Biochemist: The target is the thiamine biosynthesis protein ThiS from Chloroflexota.

Target sequence: MINIILNGKEIKINKLLSVQQLLIKENLDKKMLAVAINGSIIERQDYEQTIIEEEDRIEIVRPVGGG

Starting antibody Fv: VH: QITLKESGPTLVKPTQTLTLTCTFSGFSLSAINVRVSWIRQPPGKALEWLALIRFGNYRHNNPSLKSRLTVTKDTSKNQVVLTMTNMDPVDTATYYCARLNREGSFEYWGQGTLVTVSS VL: DIQMTQSPSSLSTSVGDRVTITCRASQGDSSFFAWYQQKPGKAPKLLIYEASSLQSGVASRFSGSGSGTDFTFTISSLQPEDVATYFCQQVLKGPYTFGQGTKLEIK

This is the structural model for those sequences.
């Protein structure tokens, strides 16, 4: 288990989770979202290959005013 | 195909600043899945991890060296630069750069460069 | 920090013998663990990752096992080219610490 900060909240996850796997775990994988890790935007095409590391600060946000 | 090479001075005097460069071939430092580390090994002693470098500008340095250690990258030259201040004879070591595999183990290593700190 | 206790510190044995080297991590509950071979004047070479996975291009006589805090590295039949120092490493939590090494020699 590793510690990360997701939307300002500390959580524990398994090591070697990709961004895609995190979204599935959080029931967010089918939503229109934006993802950033440590201030860097992660494009949807990179979700599967982007491995989450210890102490990563991850922001998952919904588009404001969207449909 | 994938290669890493350390370069820089082999002899520094106590209190001087060490600057080492790692040059990569066969992959781009800007790729989202690339992780690189600096590691050192004093003669006859265990390896010591120094820093992890990832996408963006986020760095993870060994806390025992935090105030002395700066790592920067130049993606246009495909290079990572290690800077270590206030060198002391105990910092004499072979310095390596290495690329991590998915599981976090060091799969590709440079040949290493011996840095001797002596008056 | 996670401390690594590796044993033995040195080992002298014969070609064809089975070699066993152990490492204990001071804490941990996972298999994020690696084994390296290092010959004099050379960089380390990754042999085993994730405790038991054989790195591509590494001979099948090398193997690893264990999880949690206790890990074992094995050479099933020692060959002359296996003379080297062997290191364990935990890759679970930074700083990513290495064992002190086991120097392997042939009688």
């Amino acid at each position: 288990m590793i510690n990360i900060i997701l939307n300002g909240k500390e959580i524990k996850i398994n090591k070697l989770l990709s961004v895609q796997q995190l979204l599935i775990k959080e029931n967010l994988d089918k939503k229109m979202l934006a993802v950033a890790i440590n201030g860097s935007i992660i494009e949807r095409q990179d979700y599967e290959q982007t491995i989450i590391e210890e102490e990563d600060r991850i922001e998952i946000v919904r588009p404001v005013g969207g449909g | 195909q994938i290669t890493l090479k350390e370069s820089g001075p082999t002899l520094v005097k106590p209190t001087q600043t060490l600057t080492l460069t790692c040059t990569f071939s066969g992959f781009s430092l800007s790729a989202i899945n690339v992780r690189v580390s600096w590691i050192r090994q004093p003669p006859g002693k265990a390896l010591e991890w120094l820093a992890l470098i990832r996408f963006g500008n986020y760095r993870h340095n060994n806390p025992s060296l935090k105030s002395r250690l700066t790592v920067t990258k130049d993606t246009s030259k495909n290079q990572v630069v290690l800077t270590m201040t206030n060198m002391d004879p105990v910092d004499t070591a072979t310095y390596y750069c290495a690329r991590l595999n998915r599981e976090g183990s060091f799969e590709y290593w440079g040949q290493g460069t011996l840095v001797t700190v002596s008056s | 920090d996670i401390q690594m206790t590796q044993s033995p510190s040195s080992l002298s044995t014969s070609v064809g013998d089975r070699v066993t080297i152990t490492c204990r991590a001071s804490q941990g509950d996972s298999s994020f663990f690696a084994w390296y071979q290092q010959k004099p004047g050379k960089a380390p070479k990754l042999l085993i990752y994730e405790a038991s996975s054989l790195q591509s291009g590494v001979a099948s006589r090398f193997s690893g096992s264990g999880s949690g805090t206790d890990f074992t590295f094995t050479i099933s039949s020692l060959q002359p080219e296996d003379v080297a120092t062997y290191f364990c490493q935990q890759v679970l939590k930074g700083p990513y610490t290495f064992g002190q090494g086991t120097k392997l020699e042939i009688k």

Structural biologist: Every structure and binding effect we discuss is computed, not measured.

Biochemist: Numbering sequentially along each chain, the first round is VH R54V + Y58K. R54 hydrogen-bonds to the target's I51 backbone, lies against E53 and forms a salt bridge with D56, while Y58 rests on target N38. Is the pair beneficial, detrimental or neutral?

Structural biologist: Detrimental, by prediction, so the starting Fv remains our working design. The variant cannot be placed reliably. Valine has neither arginine's reach nor its charge, a plausible cost, but either substitution could be responsible.

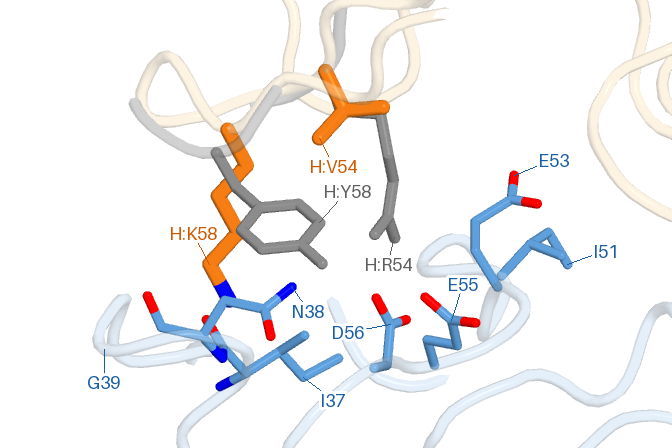
VH R54V + Y58K laid onto the earlier pose, with old side chains gray, new ones orange and target residues, including N38, I51, E53 and D56, blue. In every panel, a dashed line is a polar contact in that particular model; the text goes by what most predictions agree on, which may be fewer bonds.

Biochemist: VL S31 has no consistent contact with the target. After S31Y, how does the binder compare with the working design?

Structural biologist: It is predicted to bind worse, so serine stays. No dependable pose emerges, leaving the cause unclear.

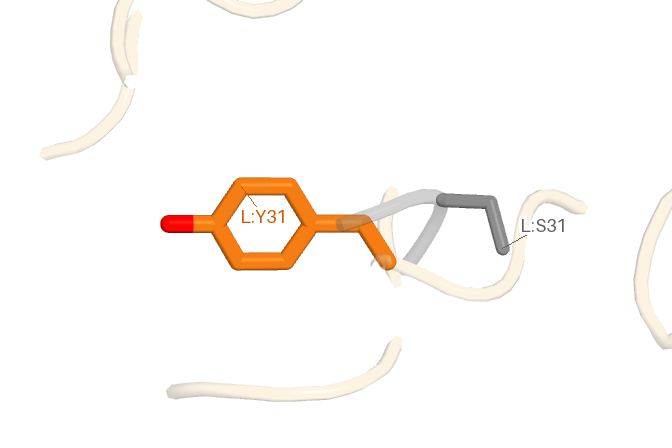
VL S31Y, with no target residue close enough to be drawn.

Biochemist: Next is VH N33H + R54H. N33 grazes target Q49, and R54 holds I51, E53 and D56. Is binding increased, decreased or unchanged?

Structural biologist: Decreased sharply in the prediction, and neither is kept. The pose is uncertain. Histidine, shorter and mostly uncharged, probably replaces arginine poorly beside acidic residues, though N33H may contribute.

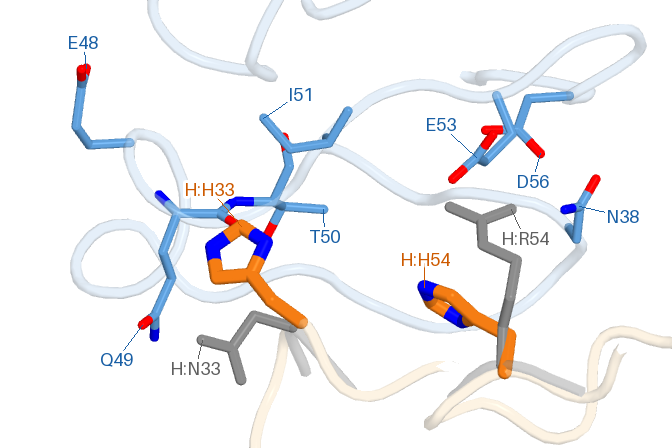
VH N33H + R54H laid onto the earlier pose, near target Q49, I51, E53 and D56.

Biochemist: VH Y58N replaces the ring resting on target N38. Is this variant worse at binding than the working design?

Structural biologist: No, it is predicted to be better, and it becomes the working design. N58 still lies against target N38 and now hydrogen-bonds to it and to S40, although VH R35 loses its packing against target E53. A small amide seems to suit this polar loop.

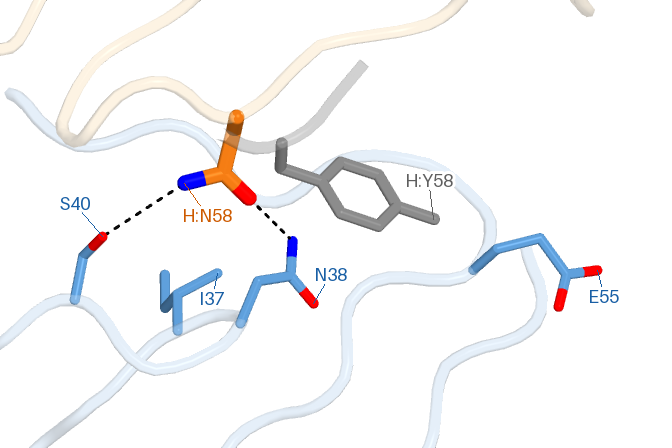
VH Y58N beside target I37, N38, S40 and E55.

Biochemist: Now VH F55Y + VL L92M. F55 nestles among target I37, S40, I42 and T50, and the L92 backbone hydrogen-bonds to target K15. Beneficial, detrimental or neutral?

Structural biologist: Strongly detrimental, as modelled, so both are dropped. There is no trustworthy pose. A hydroxyl may be unwelcome in that largely nonpolar patch, but this round cannot separate it from the methionine.

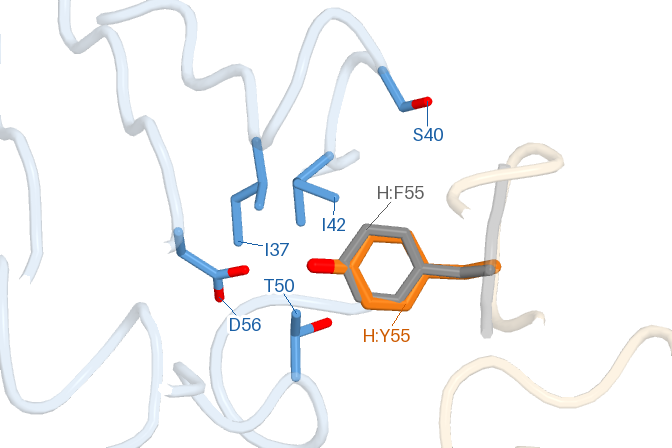
VH F55Y with target I37, S40, I42 and T50.

Biochemist: Take VH I32L + F55W + G56R. I32 leans on target D46 and Q49, F55 occupies the patch around I37 and I42, and G56 brushes S40. How does the variant compare?

Structural biologist: Its predicted binding is far worse, and none is carried forward. The larger residues at 55 and 56 might crowd the surface, but without a reliable pose that is conjecture.

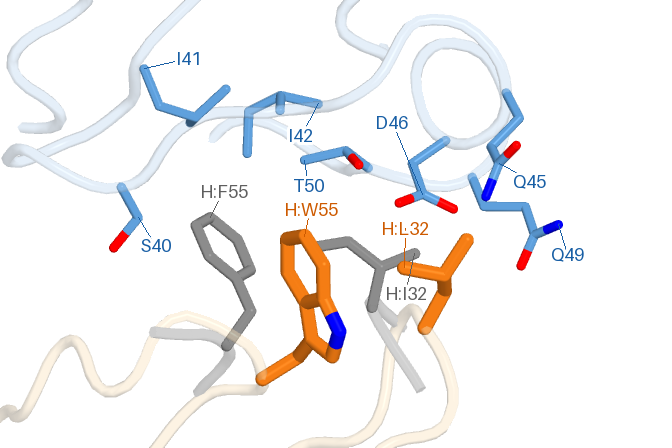
VH I32L + F55W laid onto the earlier pose, near target S40, I42, D46, Q49 and T50.

Biochemist: VL Y96 only skims target E53. Does Y96W leave binding increased, decreased or unchanged?

Structural biologist: Decreased, the prediction says, so it is set aside. Tryptophan finds no lasting contact, and the VL L92 backbone loses its hydrogen bond to target K15. The bigger ring may disturb its own loop.

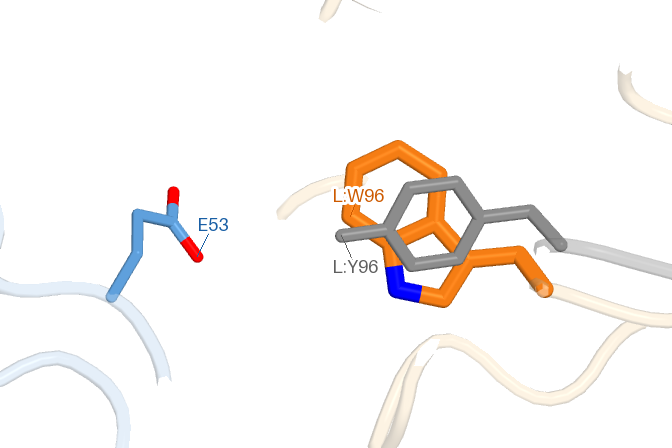
VL Y96W near target E53.

Biochemist: In VL S31Y + G94R, neither original residue touches the target consistently. Is this variant worse than the working design?

Structural biologist: No, it is predicted to bind far better, and we keep both. Y31 lies against target K15 and L16, while R94 hydrogen-bonds with target E54, involving the backbone of each. VH N33 gains packing against target Q49, and VH R35 against I51 and E53, though the backbone bonds from VL V91 and L92 to K15 disappear. S31Y alone fared worse earlier, which hints at G94R or the combination, but the background has also changed and G94R is not isolated.

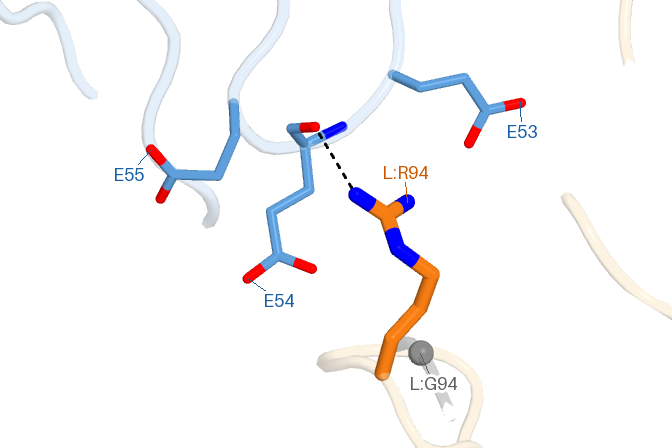
VL G94R beside target E53, E54 and E55.

Biochemist: Then VH R35N + VL K93H. R35 touches target I51 and E53, forming a salt bridge with the latter, and K93 just reaches target E54. Which label fits: beneficial, detrimental or neutral?

Structural biologist: Detrimental, by a large computed margin, so the working design stands. The pose is unresolved. Both substitutions remove positive charge near an acidic loop, which is a likely reason.

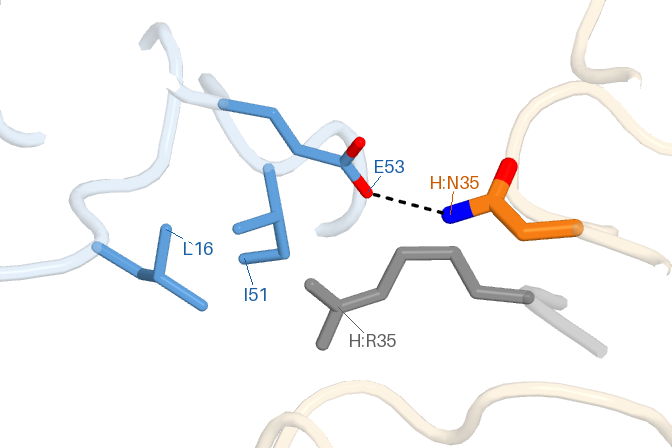
VH R35N with target L16, I51 and E53.

Biochemist: Here VH F55Y comes alone, with F55 sitting against target I37, I42 and T50. How does binding compare?

Structural biologist: It is predicted to be worse, and phenylalanine stays. Tyrosine touches the same residues, while VH R102 loses a salt bridge to target E48. The local contacts don't explain the drop, though burying a hydroxyl could carry a cost.

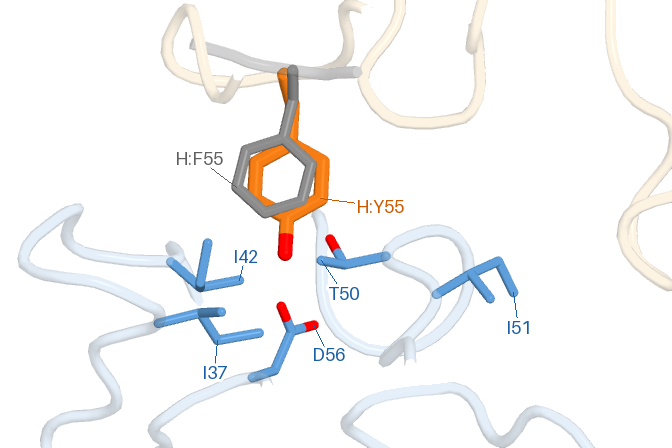
VH F55Y among target I37, I42 and T50.

Biochemist: This round is VH N33S + VL F32I + VL Y96F. N33 touches and hydrogen-bonds to target Q49, F32 covers target I2, N14, K15 and L16, and Y96 grazes E53. Is binding increased, decreased or unchanged?

Structural biologist: Increased, by prediction, and all three enter the working design. S33 meets Q49 without the hydrogen bond, I32 retains only K15, and F96 has no stable contact. VL L92 gains packing against target K15, while VH R102 loses a hydrogen bond to target Q21. Smaller side chains may let the loops settle better, but the contacts offer no clear explanation, and no single substitution earns the credit.

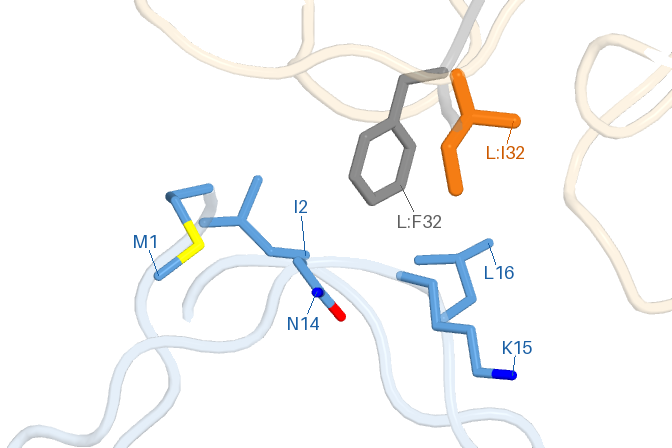
VL F32I with target I2, N14, K15 and L16.

Biochemist: Consider VH R35Y + VL R94N. R35 rests on target I51 and pairs with E53, and R94 hydrogen-bonds with E54. Is the variant worse at binding?

Structural biologist: Yes, far worse as computed, so both arginines stay. It has no convincing pose. As with R35N + K93H, losing positive charge beside the target's glutamates is a reasonable suspect.

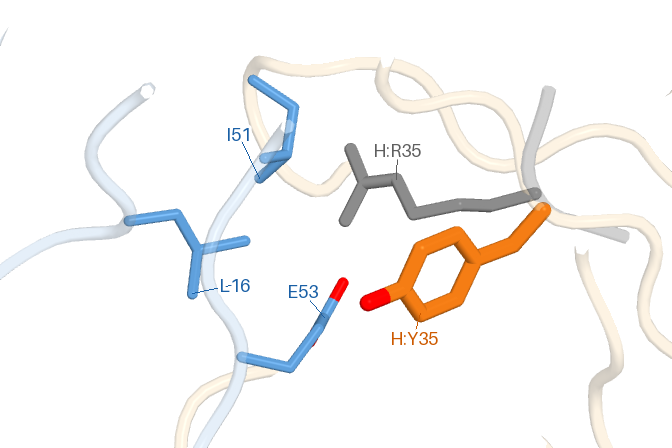
VH R35Y laid onto the earlier pose, near target L16, I51 and E53.

Biochemist: VH G104 makes only glancing contact with target L16. Is G104W beneficial, detrimental or neutral?

Structural biologist: Heavily detrimental in the prediction, and glycine is retained. Tryptophan reaches target L16, I51 and E53, and VH R54, F55 and N58 gain contacts. But packing is lost between VH I32 and target T50, VH S33 and Q49, and VH R35 and I51. The ring probably acts as a wedge, making contacts at the expense of the existing fit.

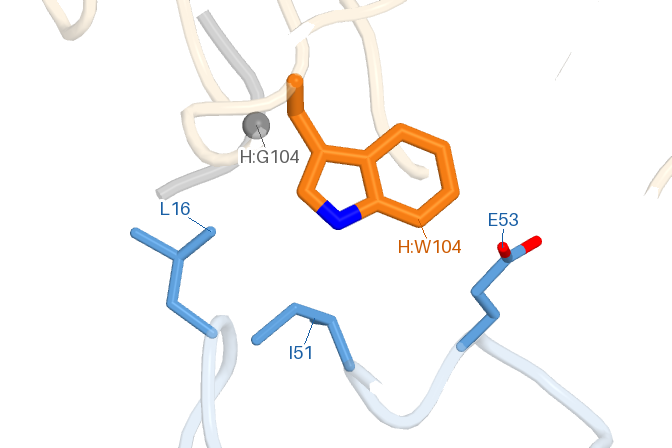
VH G104W with target L16, I51 and E53.

Biochemist: VH R54 still bonds to the target's I51 backbone, lies along E53 and pairs with D56. Following R54S, how does the binder compare?

Structural biologist: It is expected to bind worse, so R54 remains. Serine hydrogen-bonds to E53 but gives up I51 and D56, and VH S33 slips off target Q49. This lone substitution suggests that arginine's length and charge matter, consistent with the valine and histidine variants.

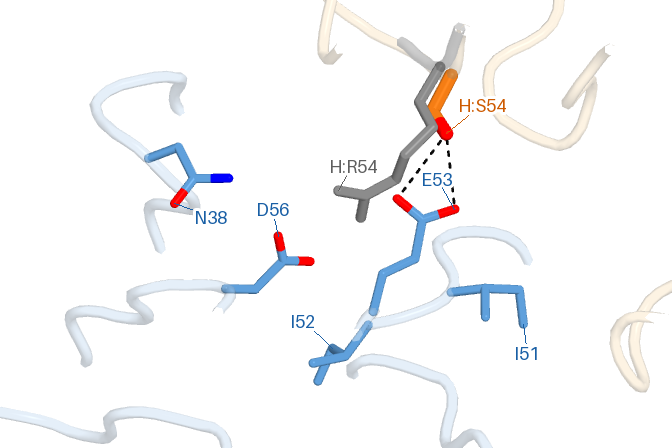
VH R54S near target I51, E53 and D56.

Biochemist: Next, VH F55N + VL I32S + VL L92Y. On the target, F55 contacts I37, I42 and T50, I32 meets K15, and L92 spans M1, I2, N14, K15 and L16. Increased, decreased or unchanged?

Structural biologist: Predicted binding is greatly decreased, and none is adopted. N55 keeps only T50, S32 hydrogen-bonds to K15, and Y92 merely brushes E54. VH R54 and VL R94 gain salt bridges to target E53, but the backbone bonds from VL S30 to M1 and from R94 to E54 go. Losing nonpolar packing on both chains probably outweighs the gains.

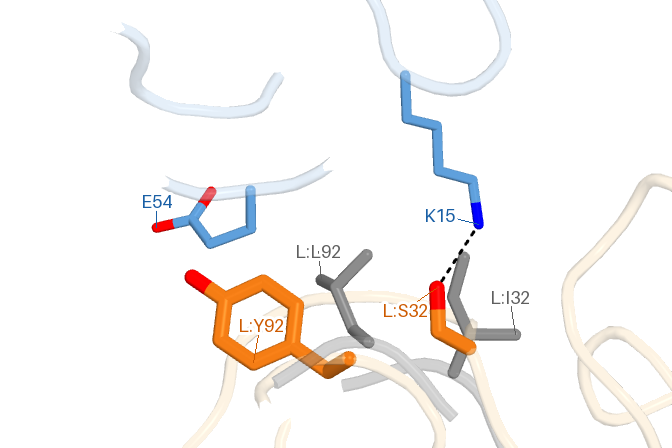
VL I32S + L92Y near target K15 and E54, with the old binder laid onto the new pose.

Biochemist: And VH F55N by itself, replacing the ring against target I37, I42 and T50? Is that worse than the working design?

Structural biologist: Yes, predicted worse, though less so than the triple, and it is not kept. Asparagine hardly reaches T50, and VH I32 and S33 lose their packing against target T50 and Q49. The same new salt bridges to E53 appear, apparently without making up for the ring. The VL substitutions likely added to the previous round's loss.

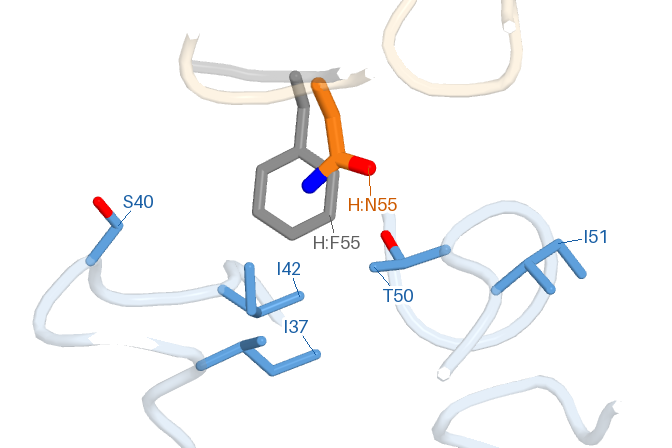
VH F55N with target I37, I42 and T50.

Biochemist: Now VL S30D + R94H. S30 shares a backbone-to-backbone hydrogen bond with target M1, and R94 bonds with E54. Beneficial, detrimental or neutral?

Structural biologist: Strongly detrimental, as modelled, so we keep neither. D30 loses that bond and only grazes target M1 and N14. H94 keeps a backbone bond to E54, and also touches and hydrogen-bonds to E53. Although VH L52, F55 and N58 gain packing, both substitutions make the binder more negative, which may suit this acidic site poorly.

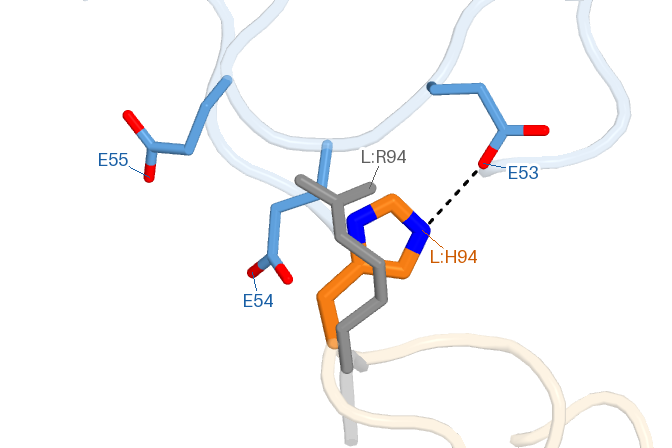
VL R94H beside target E53, E54 and E55.

Biochemist: In VH H60R + VH R102Y + VL S53T, H60 and S53 start without stable contacts. R102 rests on target I51 and holds E48 by a salt bridge and a hydrogen bond to its backbone. How does the variant compare?

Structural biologist: It is predicted to bind far worse, leaving the working design unchanged. Y102 keeps I51 but loses E48, R60 skims target E54, E55 and D56, and T53 makes no regular contact. VH R54 and VL R94 again gain salt bridges to E53. Releasing E48 is the likeliest cost, though R102Y is not isolated.

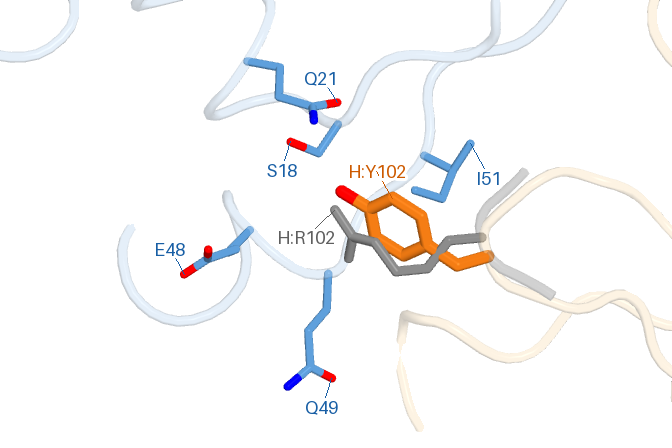
VH R102Y with target Q21, E48, Q49 and I51.

Biochemist: Which design ranks best overall?

Structural biologist: The one carrying VH N33S + Y58N and VL S31Y + F32I + G94R + Y96F. It is predicted to bind far better than the start, with a confidently modelled interface.

Final sequence: VH: QITLKESGPTLVKPTQTLTLTCTFSGFSLSAISVRVSWIRQPPGKALEWLALIRFGNNRHNNPSLKSRLTVTKDTSKNQVVLTMTNMDPVDTATYYCARLNREGSFEYWGQGTLVTVSS VL: DIQMTQSPSSLSTSVGDRVTITCRASQGDSYIFAWYQQKPGKAPKLLIYEASSLQSGVASRFSGSGSGTDFTFTISSLQPEDVATYFCQQVLKRPFTFGQGTKLEIK

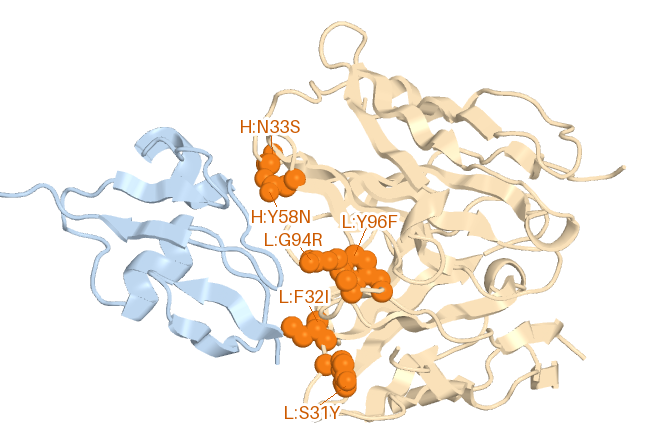
The whole final complex, with the target pale blue, the binder pale orange and side chains that differ from the start as orange spheres.

Biochemist: So what does this target want from a binder?

Structural biologist: The predictions favor arginines facing its acidic residues: VH R35 at E53, VH R54 at D56 and the I51 backbone, VH R102 at E48, and VL R94 hydrogen-bonding at E54. Only R54 is supported by a lone substitution.

They also favor nonpolar packing, with phenylalanine at VH 55 against target I37, I42 and T50, isoleucine at VH 32 against D46, Q49 and T50, and the aliphatic VL I32 and L92 around K15. Small polar residues complete the interface, with VH N58 bonding to target N38 and the VL S30 backbone to M1.

They disfavor removing those positive charges, putting tyrosine or asparagine at VH 55, and placing tryptophan at VH 104 or VL 96. New contacts appear to be worth little when they displace the existing fit.